# Supplementary Note: Side-Chain Substitutions in an Antibody Fv Modelled against a Thioredoxin Family Protein

## The starting design and how it sat on the target

The target was a thioredoxin family protein from Acinetobacter, possibly a single domain of a longer chain. Proteins of this family typically carry a pair of closely spaced cysteines that perform thiol-disulfide chemistry.

Target sequence: FQKILAAAPADRAIVVDIYADWCVACQPIEHRILKAPEVQAALAPYYLIKLDLSHYDQSHEALLKQWNILGPPTYLFLNKQQQEIRSLRLTGAFSQQELLQQLGSLSKAKDSN

The binder was an antibody Fv, made of a heavy-chain variable domain (VH) and a light-chain variable domain (VL).

Starting design: VH: EVQLVESGGGLVQPGGSLRLSCAASGFTFRKYYMHWVRQAPGKGLEWVAVINPPTGVAAYADSVKGRFTISADTSKNTAYLQMNSLRAEDTAVYYCARDNPRRGIPFDYWGQGTLVTVSS VL: DIQMTQSPSSLSASVGDRVTITCRASQDIGDFLAWYQQKPGKAPKLLIYSANTLQSGVPSRFSGSGSGTDFTLTISSLQPEDFATYYCQQNKNFPWTFGQGTKVEIK

In silico complex, binder last:
Amino acid sequence: FQKILAAAPADRAIVVDIYADWCVACQPIEHRILKAPEVQAALAPYYLIKLDLSHYDQSHEALLKQWNILGPPTYLFLNKQQQEIRSLRLTGAFSQQELLQQLGSLSKAKDSN
Amino acid sequence: EVQLVESGGGLVQPGGSLRLSCAASGFTFRKYYMHWVRQAPGKGLEWVAVINPPTGVAAYADSVKGRFTISADTSKNTAYLQMNSLRAEDTAVYYCARDNPRRGIPFDYWGQGTLVTVSS
Amino acid sequence: DIQMTQSPSSLSASVGDRVTITCRASQDIGDFLAWYQQKPGKAPKLLIYSANTLQSGVPSRFSGSGSGTDFTLTISSLQPEDFATYYCQQNKNFPWTFGQGTKVEIK
Repeated sequence: FQKILAAAPADRAIVVDIYADWCVACQPIEHRILKAPEVQAALAPYYLIKLDLSHYDQSHEALLKQWNILGPPTYLFLNKQQQEIRSLRLTGAFSQQELLQQLGSLSKAKDSN
Repeated sequence: EVQLVESGGGLVQPGGSLRLSCAASGFTFRKYYMHWVRQAPGKGLEWVAVINPPTGVAAYADSVKGRFTISADTSKNTAYLQMNSLRAEDTAVYYCARDNPRRGIPFDYWGQGTLVTVSS
Repeated sequence: DIQMTQSPSSLSASVGDRVTITCRASQDIGDFLAWYQQKPGKAPKLLIYSANTLQSGVPSRFSGSGSGTDFTLTISSLQPEDFATYYCQQNKNFPWTFGQGTKVEIK
């Protein structure tokens, strides 16, 4: 994950999508919500990182512990300095409207200058 | 067979502390989230806390944040609830319950509960 | 937080009656809803999850319906052992919240 963050563009905020194939609550998000044209438009200005926990292992457990993530589904919202805006985090299942609200809030957040 | 057995309840004064245990058997403990859910006498159910045992990552209801700490020991297949700064409104039967995140099945097994009474 | 509101708070019915209990969420929870039965002095028992999926070992007279914000538990033919309090619960997101309960009394 740290290598993926290091390779991310510096000029945009980051959305991290934590999911797994075995996660029932993830399925509406991955197959319906993310496919919606309105959501794709709202995500376009951001760098999307997808973290796949389908083959769950010790490195995934270390990541979840480090970032204090219970498990999938979880969405993290990082500013251009790769600092998480913790108040925006989505934990558990969420609706299209909830995701659009967080993306709107992320666009209004100034960089942590 | 799946079993959850709570222990550690009792009578305690306001401001006191108590530690509950939930001993689990009959399933792969590290693959389930463990929860505490409480029920005040004559009242409904209130979710209290959750833990993912192998990572120790936890979440809490606002009513107990800063006072209660959930933990787990995967080597003993046991979850714990450390309760500090107890108040009269914490008086309840405390249940532990498991949650299967892989199948999206909430609280499919519950323990029998342990009573915590907070009284002067 | 997602508020869950059950109706009615209590009801009385005869053996053989069709009983309907409703649950309303304060926001869209998809189908992330479970129903529990609790008898006096006992732990709750899972009846239904994912709004309409019957838990293993639960009699087929129990059924669930609904999605989004409005949900229903139905007991098609009430039996003496169904005297209990029933709770709905959302498992969409933390904090996981329960309805206030519906007490079913048999006349």

Residues are numbered sequentially along each chain. Every structure and every outcome described here was computed, and no experiment has checked any of them.

In the starting model, VH covered one side of the site. Arg30 in CDR-H1 formed a salt bridge with target Glu61, and Tyr33 lay against target Leu70 while its side chain hydrogen-bonded to that residue's backbone. In CDR-H2, the Asn52 side chain also hydrogen-bonded to the Leu70 backbone, Pro54 and Thr55 rested on Glu61, and Val57 covered target Asn68, Ile69 and Leu70. Arg102 in CDR-H3 lay against target Trp22. VL held the other side. Its Phe32 touched target Ala25 and Ala93, Lys92 paired with Glu98 and made a backbone hydrogen bond with Ala93, the Asn93 side chain hydrogen-bonded to the Thr91 backbone, and Phe94 contacted Leu70 and Thr91.

## VH CDR-H2 and CDR-H3 over Leu70, Glu61 and Trp22

The first candidate carried two VH substitutions, asparagine 52 to tyrosine and arginine 102 to proline. Its predicted affinity decreased greatly, and the working design was kept. Asn52 had hydrogen-bonded to the Leu70 backbone and Arg102 had lain on Trp22; the model could not place either replacement reliably. The much larger tyrosine may have fitted poorly where asparagine had been, but the two effects cannot be separated.

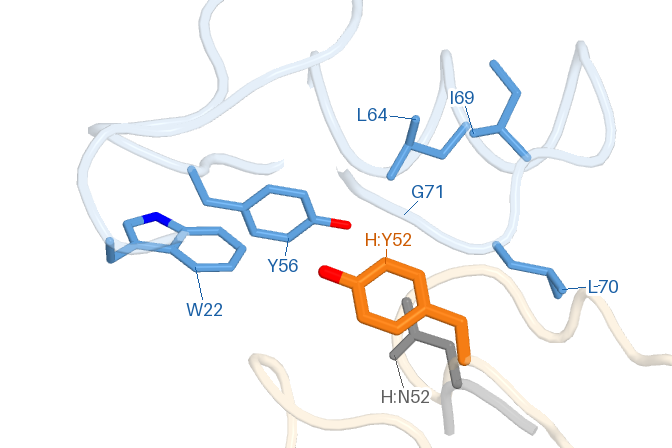
Asparagine 52 to tyrosine in VH, with the old side chain in gray, the new one in orange and target residues including Trp22, Tyr56 and Leu70 in blue. In every panel, a dashed line is a polar contact in that particular model; the text counts only contacts that most of the models share.

The next candidate combined asparagine 52 to valine with proline 54 to lysine, both in VH. Computed binding went down by a large margin, so neither was adopted. Valine cannot make the side-chain hydrogen bond that Asn52 made to Leu70, which is a likely part of the loss. Pro54 had rested on Glu61, where a lysine might have been expected to find an opposite charge, yet the modelled position was too uncertain to show whether it did.

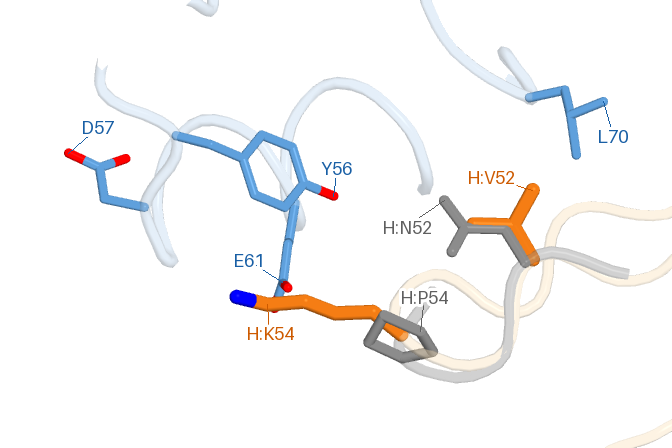
Asparagine 52 to valine and proline 54 to lysine in VH, laid onto the earlier design's pose, with target residues Tyr56, Asp57, Glu61 and Leu70.

## VL CDR-L1 and CDR-L3 beside Ala25, Ala93 and Leu70

Attention then moved to VL, where phenylalanine 32 to serine was paired with phenylalanine 94 to leucine. Predicted binding was essentially unchanged, and the working design stayed as it was. Ser32 lost the contacts Phe32 had made with Ala25 and Ala93, while Leu94 kept only a light touch on Leu70 and lost Thr91. The contacts alone do not explain why so much lost surface cost so little.

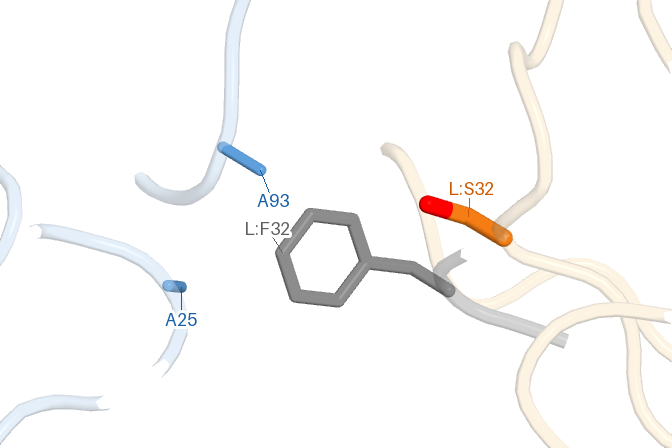
Phenylalanine 32 to serine in VL, with target residues Ala25 and Ala93.

## VH CDR-H1 and CDR-H2 around the Leu70 loop

A single VH substitution followed, tyrosine 33 to threonine. The candidate ranked far worse by prediction and was set aside. Tyr33 had both covered Leu70 and hydrogen-bonded to its backbone, whereas no dependable placement emerged for Thr33. Threonine keeps a hydroxyl group but is much smaller and has no aromatic ring, so it probably could not cover the same surface.

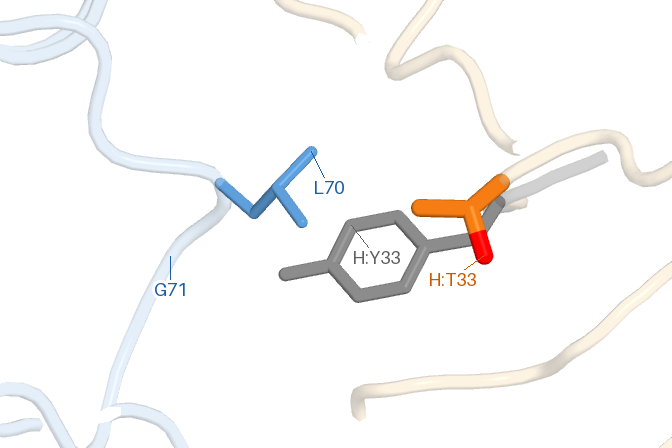
Tyrosine 33 to threonine in VH, with target residues Leu70 and Gly71.

In VH, valine 57 to threonine left the candidate with weaker predicted binding, a plain loss, and it was not carried forward. Val57 had covered Asn68, Ile69 and Leu70; the contacts of Thr57 could not be modelled with confidence. The two side chains are similar in size, so the likelier problem is polarity, with a hydroxyl group replacing a methyl group near the hydrophobic Ile69 and Leu70.

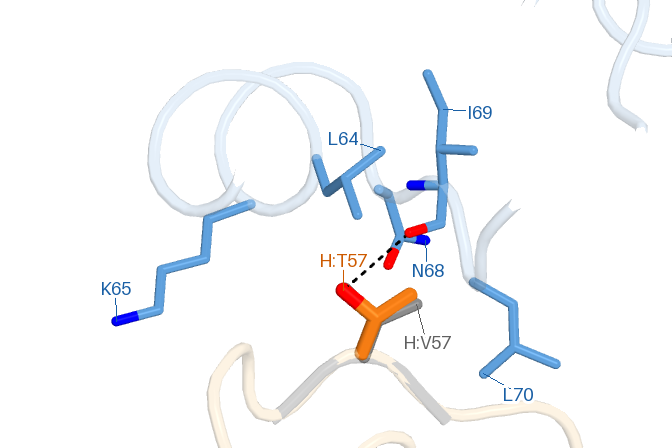
Valine 57 to threonine in VH, with target residues including Asn68, Ile69 and Leu70.

Position 33 of VH was revisited with tyrosine 33 to proline. Again predicted affinity decreased sharply, and tyrosine remained. Proline offers neither an aromatic ring nor a side-chain hydrogen bond, so it could not replace either of tyrosine's interactions with Leu70. Its own position in the model was unreliable.

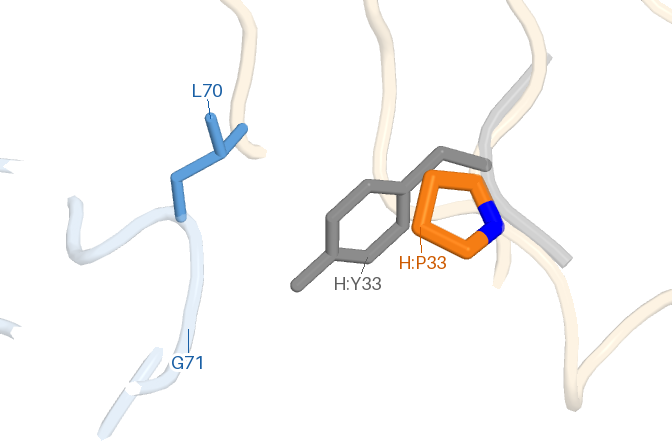
Tyrosine 33 to proline in VH, with target residues Leu70 and Gly71.

## Charged residues facing Glu61 and Glu98

One candidate altered a charged residue in each chain: arginine 30 to serine in VH and lysine 92 to aspartate in VL. Computed binding went down severely, and both original residues were retained. Arg30 had paired with Glu61, and Lys92 with Glu98. Serine has no charge to offer, and aspartate would bring a negative charge towards a negative one, a probable source of repulsion. Neither new side chain was placed with confidence.

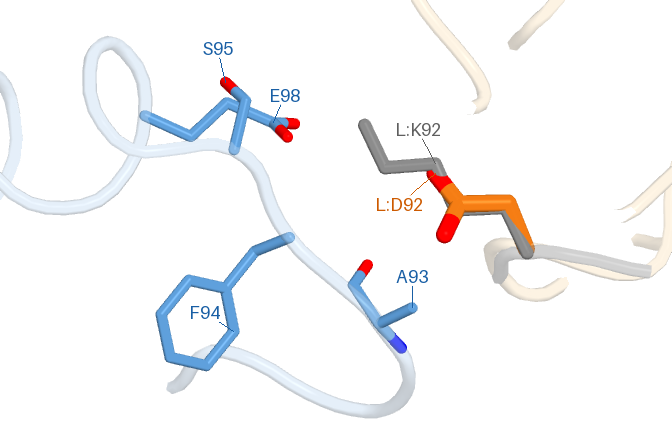
Lysine 92 to aspartate in VL, laid onto the earlier design's pose, with target residues Ala93, Phe94, Ser95 and Glu98.

Arginine 30 to serine in VH was then made alone. This candidate ranked worse in the predictions, though not as badly as the pair, and the working design was unchanged. The loss is consistent with removing the positive partner of Glu61, although the model was unsure where Ser30 lay. The gap between the two candidates suggests that aspartate 92 added a penalty of its own.

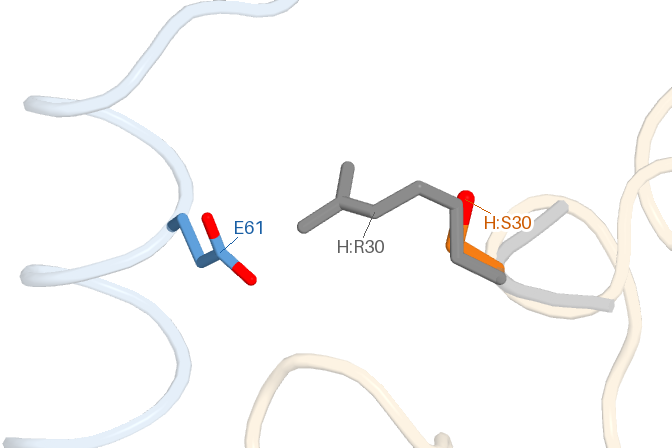
Arginine 30 to serine in VH, with target residue Glu61.

## VH CDR-H3 at Trp22 and VL CDR-L3 near Ala93

Proline 101 to phenylalanine in VH was joined by phenylalanine 94 to leucine in VL. Predicted binding was stronger, and both substitutions entered the working design. Pro101 had made only slight contact with Trp22, whereas Phe101 lay firmly against it, a plausible aromatic pairing. Leu94 touched Leu70 only lightly, and the Lys92 salt bridge with Glu98 disappeared from the model, so the gain came despite losses in VL. The pair does not show how much each substitution contributed.

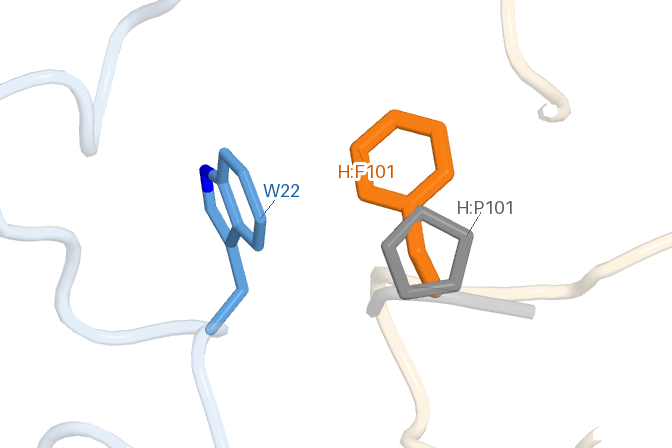
Proline 101 to phenylalanine in VH, with target residue Trp22.

From this new working design, asparagine 52 to phenylalanine in VH was combined with asparagine 93 to leucine in VL. The candidate's predicted affinity fell steeply, and it was rejected. Phe52 made only faint contact with Tyr56 and Leu70. Leu93 rested on Gly92 but gave up the side-chain hydrogen bond that Asn93 had made to the Ala93 backbone, and a regained backbone hydrogen bond between Lys92 and Ala93 did not compensate. Both replacements are hydrophobic side chains that cannot hydrogen-bond, which may be the common fault.

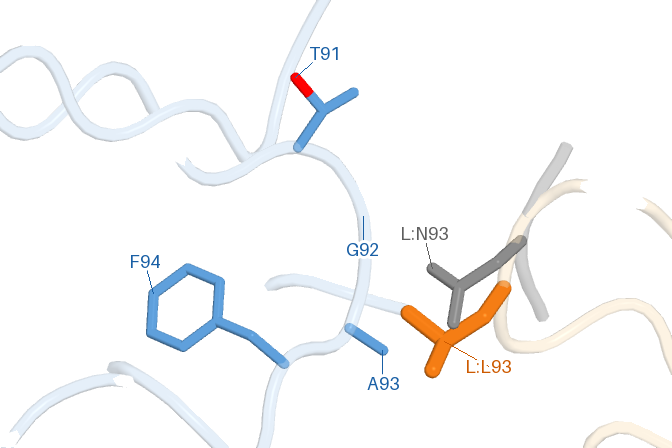
Asparagine 93 to leucine in VL, with target residues Thr91, Gly92, Ala93 and Phe94.

Proline 95 to arginine in VL came next. By prediction the candidate ranked better, and Arg95 was carried forward. Neither the old nor the new residue held a lasting contact with the target. The changes appeared next door: Lys92 recovered its salt bridge with Glu98 and its backbone hydrogen bond with Ala93, and Leu94 settled against Leu70. An indirect effect through the CDR-L3 loop is a reasonable inference, but not a demonstrated one.

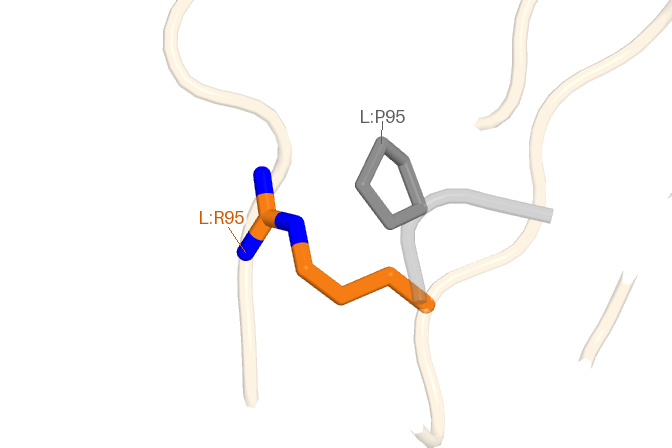
Proline 95 to arginine in VL, with no target residue close enough to be drawn.

## VL position 32, VH position 33 and VL position 96

With Arg95 in place, phenylalanine 32 to leucine was made in VL. Computed binding went up, and Leu32 joined the working design. Leucine kept the contact with Ala25 but not the one with Ala93, so the contact list does not account for the gain. Perhaps the smaller hydrophobic side chain simply fitted better beside Ala25.

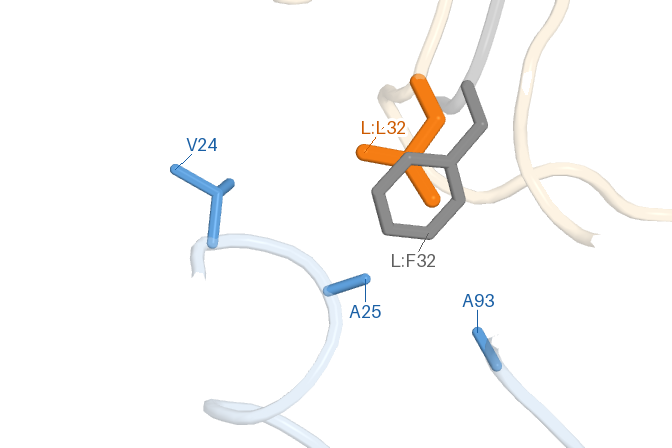
Phenylalanine 32 to leucine in VL, with target residues Val24, Ala25 and Ala93.

Tyrosine 33 to arginine in VH gave weaker predicted binding, and tyrosine was kept. Arg33 still lay on Leu70 but lacked the hydrogen bond to its backbone. Elsewhere, VH Asn52 lost a hydrogen bond it had come to make with Tyr56. Bulk alone therefore seems not to have been enough at this position.

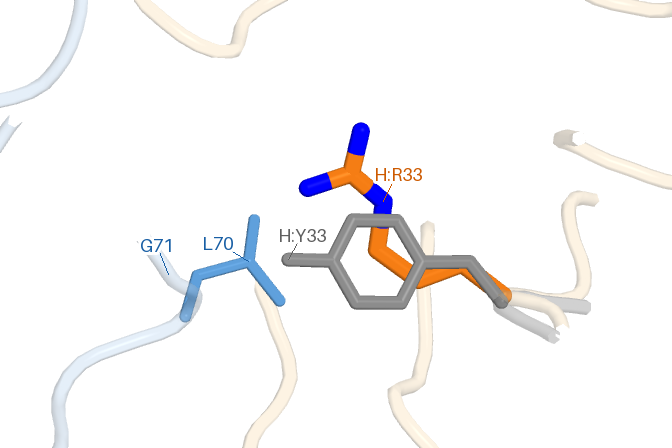
Tyrosine 33 to arginine in VH, with target residues Leu70 and Gly71.

Leucine 32 to lysine in VL produced a large drop in predicted affinity, leaving Leu32 in place. The contact moved from Ala25 to Val24. A charged side chain beside such small hydrophobic residues is a likely mismatch.

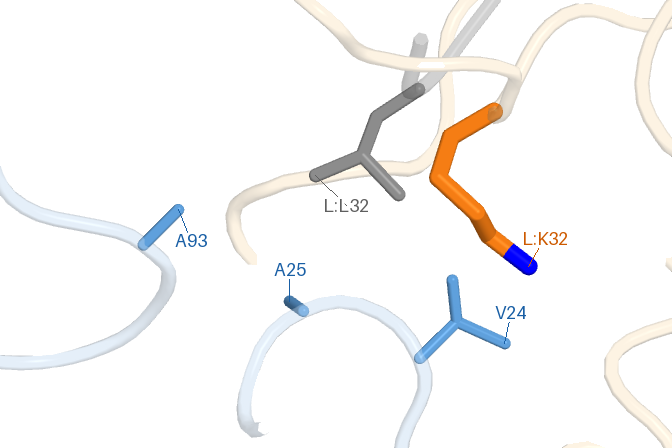
Leucine 32 to lysine in VL, with target residues Val24, Ala25 and Ala93.

Tryptophan 96 to valine in VL also ranked worse by prediction, and it was not adopted. Trp96 had lain against Leu70, which the much smaller valine did not reach in any lasting way. Three other contacts vanished too: the VH Asn52 hydrogen bond to Tyr56, the Lys92 backbone hydrogen bond with Ala93, and the touch of Leu94 on Thr91.

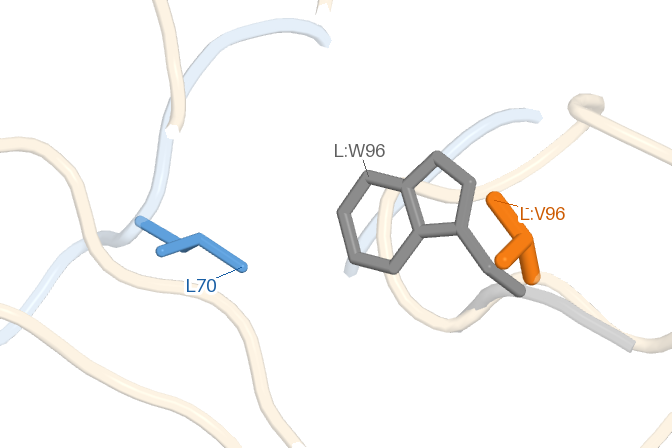
Tryptophan 96 to valine in VL, with target residue Leu70.

## The final design

The best design overall was the one that had gained Leu32. It differed from the start by Phe101 in VH and by Leu32, Leu94 and Arg95 in VL, and its predicted binding was far stronger than that of the starting design.

Final design: VH: EVQLVESGGGLVQPGGSLRLSCAASGFTFRKYYMHWVRQAPGKGLEWVAVINPPTGVAAYADSVKGRFTISADTSKNTAYLQMNSLRAEDTAVYYCARDNFRRGIPFDYWGQGTLVTVSS VL: DIQMTQSPSSLSASVGDRVTITCRASQDIGDLLAWYQQKPGKAPKLLIYSANTLQSGVPSRFSGSGSGTDFTLTISSLQPEDFATYYCQQNKNLRWTFGQGTKVEIK

Its modelled interface was confident. Phe101 and Arg102 of VH both lay on Trp22, Asn52 hydrogen-bonded to Tyr56, and Leu94 of VL reached Leu70, Thr91 and Gly92.

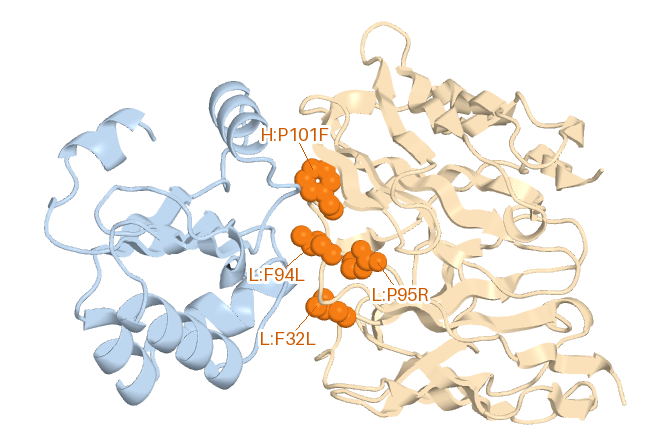
The whole final complex, with the target in pale blue, the binder in pale orange and the side chains that differ from the start as orange spheres.

## What this target wants from a binder

The predictions favored a hydrophobic centre around target Leu70, flanked by charge pairs. At VH position 33 they favored tyrosine, which combines an aromatic ring with a hydrogen bond; threonine, proline and arginine all ranked worse. VH position 57 suited hydrophobic valine better than threonine, and VL position 96 suited a broad tryptophan better than valine.

At the edges, a positive charge was favored at VH position 30, facing Glu61. The same probably holds at VL position 92, facing Glu98, though aspartate was tried there only alongside another substitution. Trp22 appeared to welcome an aromatic side chain from VH position 101, with the caveat that Phe101 arrived together with Leu94.

VH position 52 seemed to want asparagine, since tyrosine, valine and phenylalanine all accompanied large losses, but each came with a second substitution. At VL position 32, leucine was favored over phenylalanine and lysine was strongly disfavored. Serine there, paired with Leu94, came out about even, so a hydrophobic side chain may help without being essential. Arg95 in VL is a reminder that a residue without target contacts can still matter in the predictions. The main things to avoid were a negative charge near Glu98, a positive one beside Ala25, and small side chains where tyrosine or tryptophan covered Leu70.